A histidine on one of the target's helices meets both chains of the starting antibody, at a site that spreads across helices, strands and loops. The target is a bacterial DUF4258 domain-containing protein, and the binder is an antibody Fv. All structures and effects on binding come from a prediction model, and none is measured.

Target sequence: MVDIETIQKRVQDGNYLVKSHAIIHALKEGFERQHIIEAVLNGKIIEEYPDSERVLICGNAILAKDVDIYLHVVCEYADPVYIEFVTAYIPDEIEWEKPPFKRRKR

Starting design: VH: QVQLQQSGAELVKPGASVKLSCKASGYSFLAHPMQWVKQRPGQGLEWIGEIYPINRGTNYNQKFKGKATLTVDTSSSTAYMQLSSLTSEDSAVYYCANSYKLNTYWGQGTTLTVSS VL: DVVMTQTPLSLPVSLGDQASISCRSSQSLVVENGVSYLHWYLQKPGQSPKLLIYKVSNRASGVPDRFSGSGSGTDFTLKISRVEAEDLGVYFCSQDSFVPVTFGGGTKLEIK

Here is the predicted structure of the unmutated complex.
Amino acid sequence: MVDIETIQKRVQDGNYLVKSHAIIHALKEGFERQHIIEAVLNGKIIEEYPDSERVLICGNAILAKDVDIYLHVVCEYADPVYIEFVTAYIPDEIEWEKPPFKRRKR
Amino acid sequence: QVQLQQSGAELVKPGASVKLSCKASGYSFLAHPMQWVKQRPGQGLEWIGEIYPINRGTNYNQKFKGKATLTVDTSSSTAYMQLSSLTSEDSAVYYCANSYKLNTYWGQGTTLTVSS
Amino acid sequence: DVVMTQTPLSLPVSLGDQASISCRSSQSLVVENGVSYLHWYLQKPGQSPKLLIYKVSNRASGVPDRFSGSGSGTDFTLKISRVEAEDLGVYFCSQDSFVPVTFGGGTKLEIK
Repeated sequence: MVDIETIQKRVQDGNYLVKSHAIIHALKEGFERQHIIEAVLNGKIIEEYPDSERVLICGNAILAKDVDIYLHVVCEYADPVYIEFVTAYIPDEIEWEKPPFKRRKR
Repeated sequence: QVQLQQSGAELVKPGASVKLSCKASGYSFLAHPMQWVKQRPGQGLEWIGEIYPINRGTNYNQKFKGKATLTVDTSSSTAYMQLSSLTSEDSAVYYCANSYKLNTYWGQGTTLTVSS
Repeated sequence: DVVMTQTPLSLPVSLGDQASISCRSSQSLVVENGVSYLHWYLQKPGQSPKLLIYKVSNRASGVPDRFSGSGSGTDFTLKISRVEAEDLGVYFCSQDSFVPVTFGGGTKLEIK
């Protein structure tokens, strides 16, 4: 089990990895690696996948002056040194509440 | 225990479409992209693309855009690949894999034969 | 696309021999964090590929220590210190630093 502070400290220390897979995905949605990092650093764990040593983090990122969004970031914490950013996306308003920390009930 | 169970062999005619399935168990399906790989006899491996179940985002190898369509059903933890406008060049073994983490789990493969 | 070139295509050995397989990429696999996503797989006849080595030199869980990976930039090597019968099959390198993911053409490790 990992907590958000452990993840945030590794990210603050520069101990993270971003693969081109995640960056390409981010660019398709209109945000960049810096926004992924920002969202993690101010975010909260909203779902856990311990069998995979992964978590879903929700946090805020500033895209431009007076423009901010919430991002979801899937992080892997299996490596003893690095946090790996698996993917990131803008949460769908149909599936997620506002702000998007919980899934909507059906 | 992580398992990827693929659908059975397919024998199809040129010009048809086929939908291959890959049912995942033993891990958090939402947390991992699902990869698809083609292997023709005596030839190497070709990456087709990937799908992220958590938001259904995809990345395709440009060679397979228009040929392959990746989807998921998160309620059944199943990934699908549809191959359209089949030709003999599509005859191959197709694998699903969860290879992002490098502790990859591959399905057993689905053999597709496209024959007149 | 990054082209992955493996040599040799076929590697006949005797049991107990050391084996060495080369993989070369058409461009550096080092990404901005200094890591190279270069992996090695073994595919035995009639089976799916299995991961042996990830990120150049890390053995996957359950992989014997007679397997080792090394290299940097564009040149990578897989070594088997003492070949056993269970090691026979086709070895593939792959790169996952860039999309699309690409694979080497394979090296068949077989008994002389």

The prefixes H: and L: mark the heavy and light chains, each numbered sequentially, and residues without a prefix are the target's. Each mutant is built from and compared with the reference, the best design so far.

## Proline in CDR-H1

What does H:A31P do? It ranks far better and becomes the reference. Proline keeps alanine's packing on Y49 and backbone hydrogen bond to R54, and adds packing against R54. Nearby, H:L30 now rests on Y49 and the H:S28 backbone bonds to D51. The rigid ring probably holds the loop in a shape that suits these target strands.

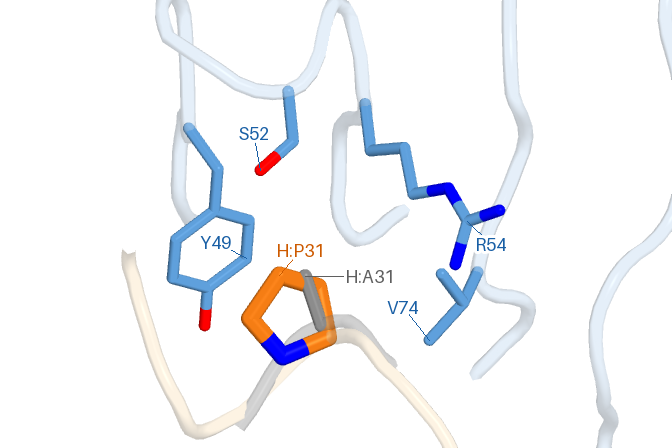
H:A31P near Y49 and R54, with the old side chain gray, the new one orange and target residues blue. In every panel, a dashed line is a polar contact in that particular model; the text follows the consensus of the predictions, so the two can differ.

## Aspartate and asparagine

How does H:P31D fare with L:Y37N? The mutant ranks far worse. The swaps remove the proline lying on Y49 and R54 and a CDR-L1 tyrosine that packs on K19 and hydrogen-bonds to E84. The model cannot place this mutant reliably, so the new contacts are unknown.

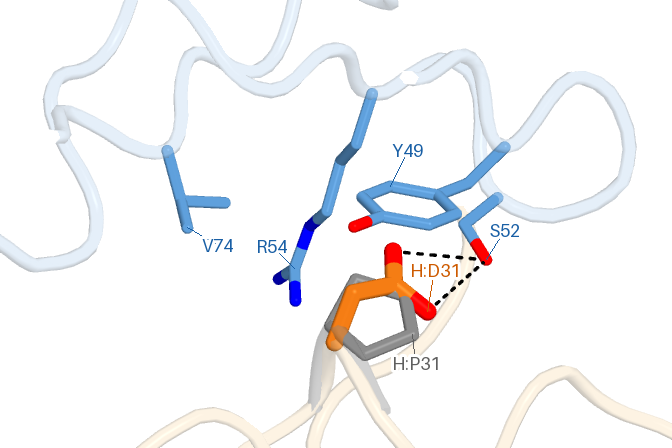
H:P31D beside Y49, S52, R54 and V74.

## Two isoleucines

What follows from H:P31I plus L:D96I? The pair is predicted to be very harmful. H:I31 keeps proline's contacts and reaches V74, but H:S28 lets go of D51. In CDR-L3, isoleucine cannot reproduce aspartate's salt bridge to K19 or its side-chain bond to H21. Either polar loss could outweigh the added packing.

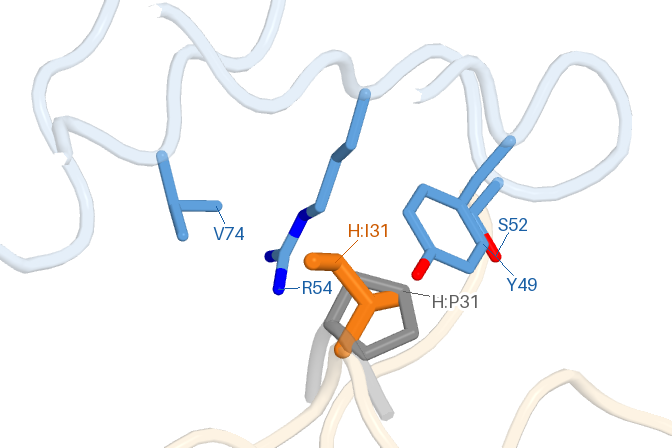
H:P31I with Y49, R54 and V74.

## Heavy-chain tyrosines

What happens with H:Y27R and H:Y52N? They come out far behind in the prediction, with no trustworthy binding arrangement. H:Y27 only grazes D51 in the reference, whereas H:Y52 in CDR-H2 covers V86 and T87. Losing that cover is a plausible cause, though arginine may also contribute.

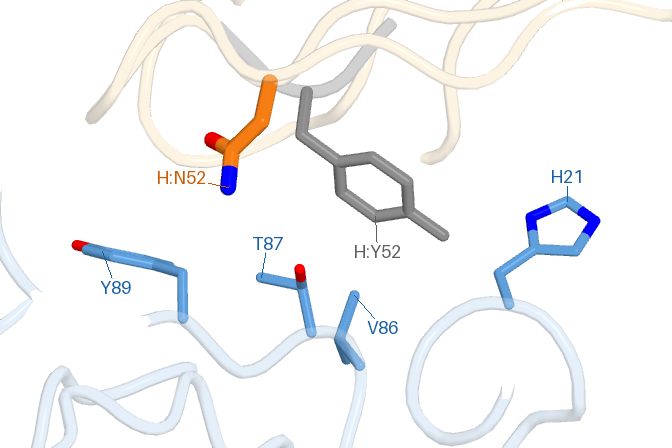
H:Y52N near H21, V86 and T87.

## Leucine and arginine

How do H:S28L and L:D96R compare? Together they rank far worse, and the model settles on no clear placement. Leucine lacks the hydroxyl that serine offers D51, and arginine puts a positive charge where aspartate pairs with K19. Repulsion is possible, but the two effects cannot be separated.

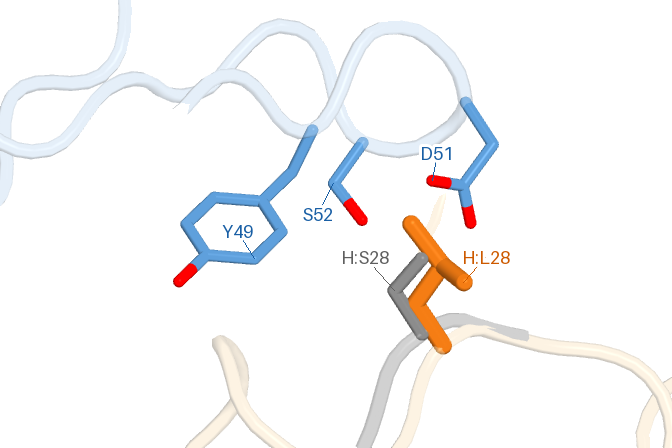
H:S28L with Y49, D51 and S52, the mutant laid onto the earlier design's pose.

## Polar residues in CDR-H2

What about H:Y52T with H:I54D? This mutant is predicted to destabilize the complex greatly. Threonine leaves V86 and only brushes T87. Aspartate hydrogen-bonds to Y89 and forms a salt bridge with R103, but abandons isoleucine's packing on L56 and V74. The bridge from H:R56 to E95 also goes. New polar bonds seem a poor exchange for covering this hydrophobic patch.

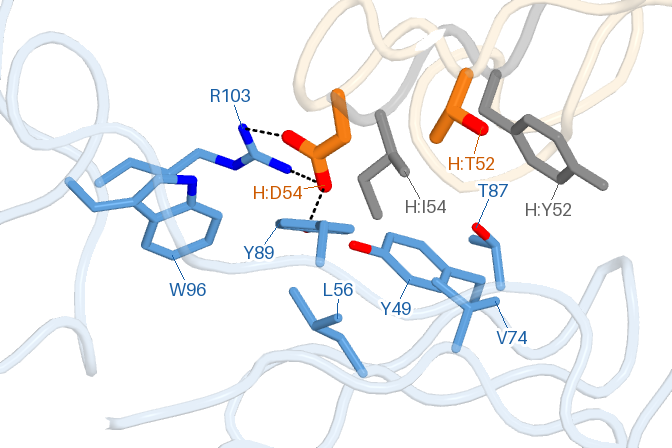
H:I54D and H:Y52T among L56, V74, T87, Y89 and R103.

## One more carbon

Does L:V99I change anything? It is predicted to be harmless but no gain, so the reference stays. Like valine, isoleucine packs on the helix residues H21 and I24 and bonds to S20 through its backbone. L:D96 loses a hydrogen bond to H21 at no evident cost.

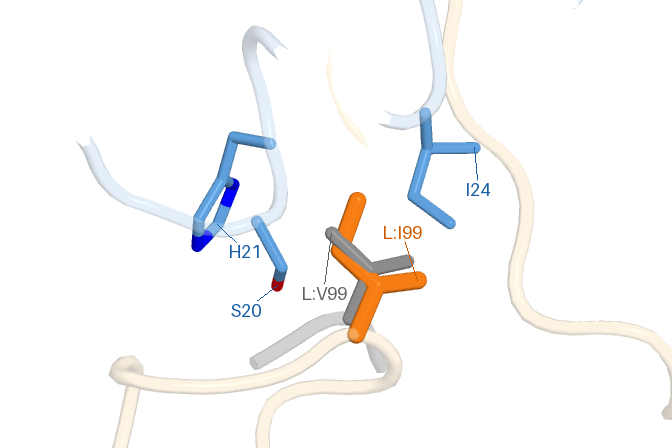
L:V99I against S20, H21 and I24.

## Histidine and tryptophan

Where do H:R56H and L:V99W land? They fall far behind in the prediction. Tryptophan preserves valine's contacts, although the L:D96 backbone loses its bond to H21. Histidine, shorter than arginine and mostly uncharged, gives up the E95 salt bridge and finds no lasting partner. The lost bridge or the added bulk could be responsible.

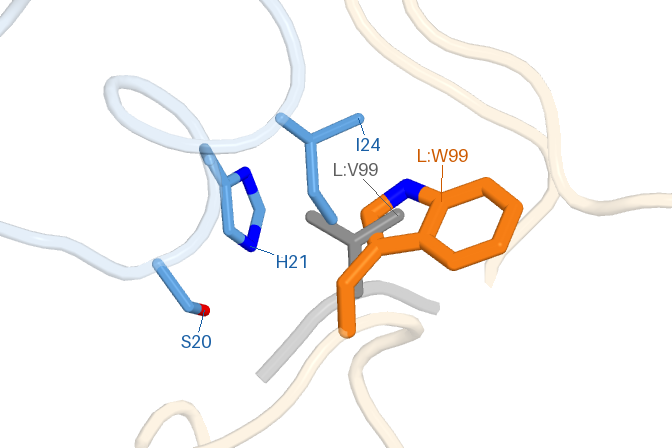
L:V99W against S20, H21 and I24.

## Lysine in CDR-H1

What is the effect of H:P31K alone? It ranks far worse, and the modelled placement becomes unreliable. A long, flexible, positive side chain replaces the ring that packs on Y49 and R54. Since alanine and proline both fit, and the aspartate and isoleucine mutants also fall behind, this spot likely prefers something compact and uncharged.

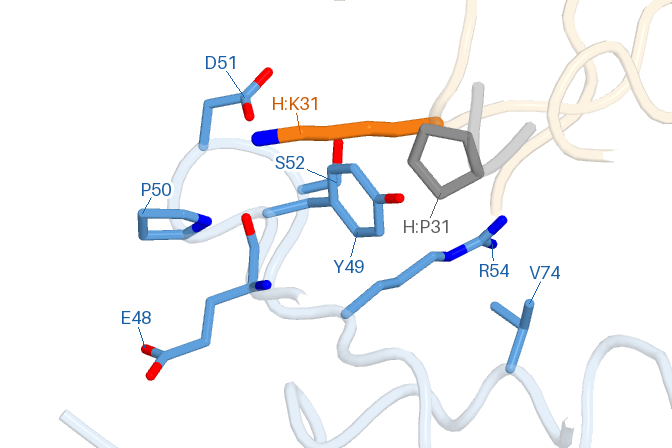
H:P31K near Y49, D51 and R54, the mutant laid onto the earlier design's pose.

## Glutamine in CDR-H1

How does H:L30Q perform? The swap is predicted to be harmful. Leucine packs on Y49, while glutamine only skims Y49 and R103. H:K101 gains contact with D51, yet the mutant still trails, suggesting that the tyrosine ring is better served by a nonpolar neighbour.

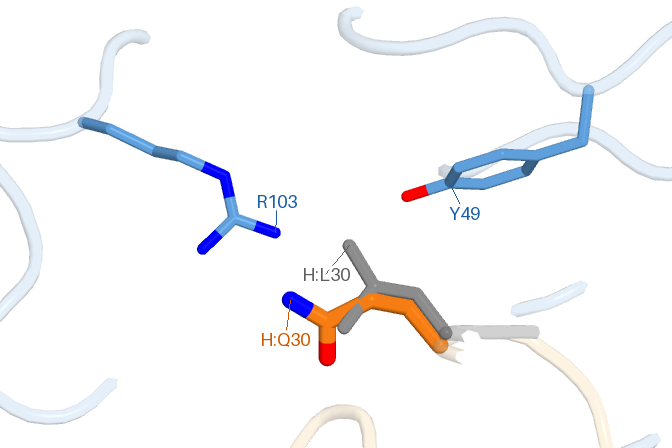
H:L30Q beside Y49 and R103.

## Moving a negative charge

What comes of H:P31D with L:E32Q? The combination ranks far worse. Aspartate hydrogen-bonds to S52 but no longer packs on R54, and H:S28 and H:L30 lose their holds on D51 and Y49, respectively. In CDR-L1, glutamine packs on L17 but turns the R33 salt bridge into a hydrogen bond. Both changes may cost something.

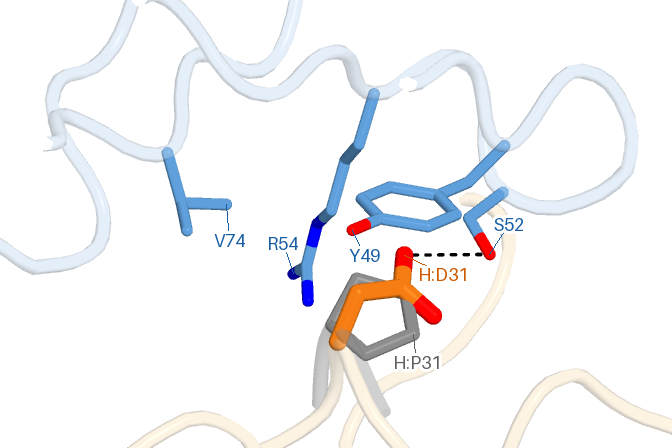
H:P31D with Y49, S52 and R54.

## Two acidic swaps

How does the model judge H:N55D with H:S99E? They are predicted to stabilize the complex, and both enter the reference. H:D55 keeps asparagine's bond to H25 and packing on Y89, though its charge lies near the similarly negative E29. In CDR-H3, glutamate forms a salt bridge with K19 where serine has no stable contact, and H:L102 now packs on A78. The bridge is a likely source of the gain, but neither swap is tested alone.

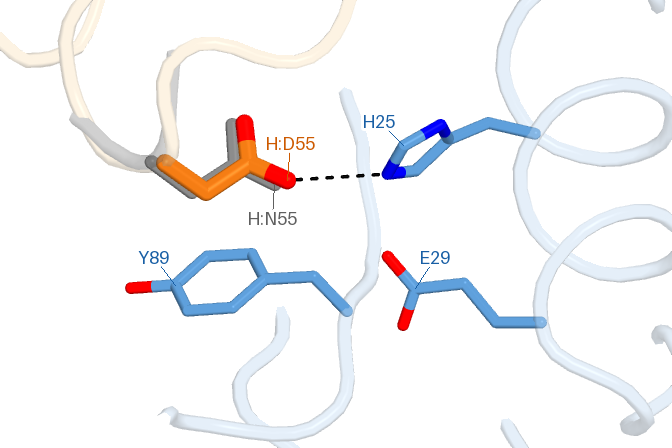
H:N55D among H25, E29 and Y89.

## Tryptophan and glutamate

What do H:P31W and H:D55E bring? The mutant comes out far behind in the prediction. Tryptophan reaches L56 and V74 but stops packing on R54, while H:S28 loses both Y49 and D51. Glutamate shifts its hydrogen bonding from H25 to H21 and T87. The large ring may push CDR-H1 out of position.

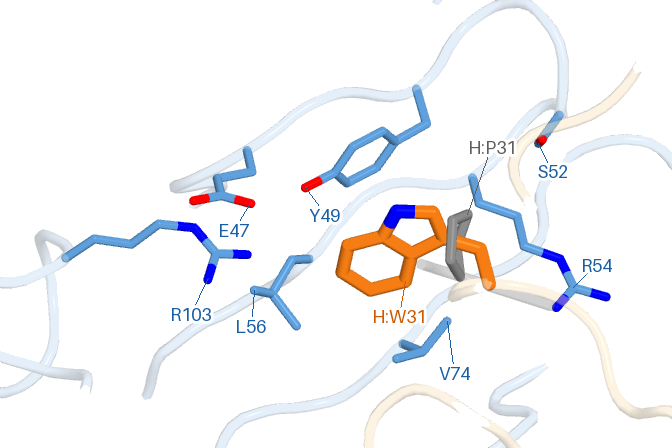
H:P31W with Y49, R54, L56 and V74.

## Histidine out, histidine in

Do H:H32S and L:F98H matter? They rank about level with the reference, which stays. Serine retains a hydrogen bond to R54 but drops histidine's packing there and its contact with S52. L:H98, like the phenylalanine, hardly meets S20. Both positions appear to allow some variation.

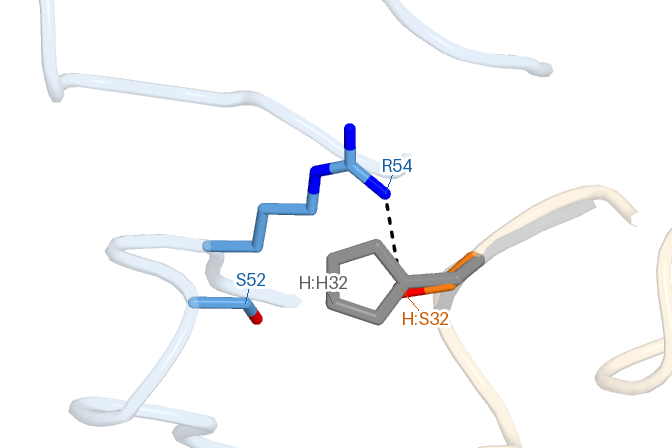
H:H32S beside S52 and R54.

## Glutamate and valine

What if H:D55E accompanies H:L102V? The pair is predicted to be harmless, and neither swap is kept. Glutamate still bonds to H25 and packs on Y89, with E29 close by. The shorter valine loses A78, and the salt bridge from L:K55 to E84 disappears. This tolerance points to tryptophan as the likelier problem in the earlier H:D55E mutant.

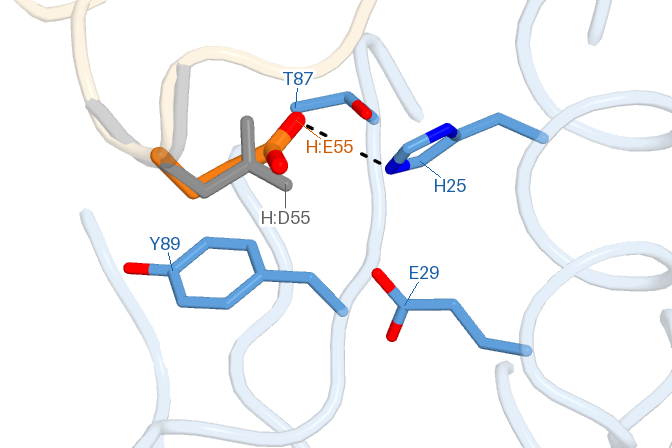
H:D55E among H25, E29, T87 and Y89.

## Tyrosine and leucine

How does H:S28Y do alongside L:D96L? It ranks worse. Tyrosine still packs on Y49 but lacks serine's hydrogen bonds to D51. Leucine forfeits the K19 salt bridge and merely grazes S20. Every mutant changing L:D96 has trailed, which hints that its charge matters, although each carries a second swap.

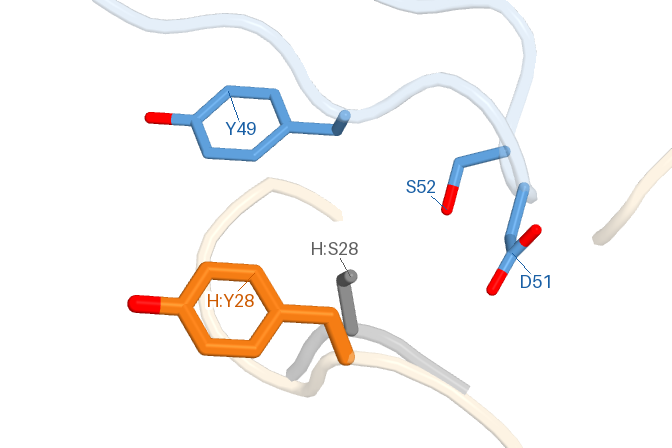
H:S28Y near Y49, D51 and S52.

## Phenylalanine and valine

What results from H:Y52F with H:Y100V? The mutant comes out ahead in the prediction, and both swaps are kept. Phenylalanine stays on T87 and exchanges V86 for H21. In CDR-H3, valine gives up tyrosine's packing and hydrogen bond at D51 and barely reaches S52, while neighbouring H:K101 now packs on S52 and E53. The gain may come from these rearrangements, but the contacts do not clearly explain it.

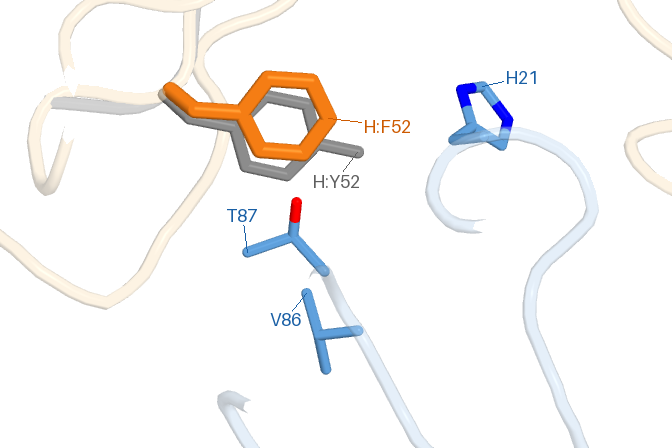
H:Y52F with H21, V86 and T87.

## What the target wants

The best design overall carries H:A31P, H:Y52F, H:N55D, H:S99E and H:Y100V, with the light chain unchanged. It ranks far better than the start, and its interface is predicted with confidence.

Final design: VH: QVQLQQSGAELVKPGASVKLSCKASGYSFLPHPMQWVKQRPGQGLEWIGEIFPIDRGTNYNQKFKGKATLTVDTSSSTAYMQLSSLTSEDSAVYYCANEVKLNTYWGQGTTLTVSS VL: DVVMTQTPLSLPVSLGDQASISCRSSQSLVVENGVSYLHWYLQKPGQSPKLLIYKVSNRASGVPDRFSGSGSGTDFTLKISRVEAEDLGVYFCSQDSFVPVTFGGGTKLEIK

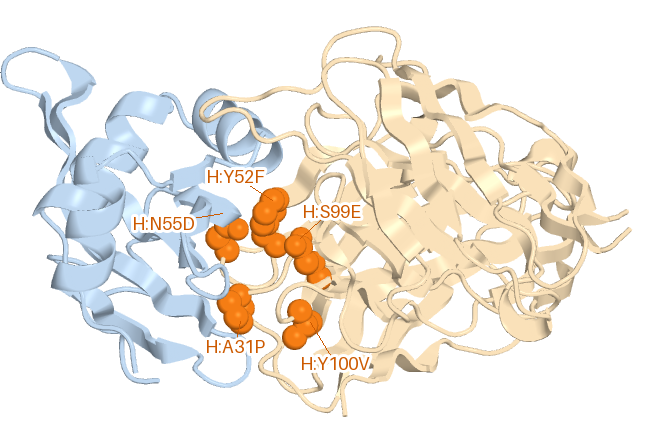
The final complex, with the target pale blue, the binder pale orange and side chains that differ from the start as orange spheres.

The predictions favor a compact, rigid proline at H:31 against Y49 and R54, and a nonpolar leucine at H:30. Both preferences rest on single swaps. Paired swaps suggest, less firmly, a small hydrogen-bonding residue at H:28 for D51, an aromatic ring at H:52 over T87, and a hydrophobic side chain at H:54 on L56, V74 and Y89.

Around this packing, the model favors matched charges: acids at L:96 and H:99 for K19, an acid at L:32 for R33, and arginine at H:56 for E95. Either aspartate or glutamate can face H25 from H:55, and either valine or isoleucine can cover H21 and I24 from L:99.

The predictions argue against bulk or charge at H:31, against trading CDR-H2's hydrophobic packing for polar bonds, and against removing the acid at L:96.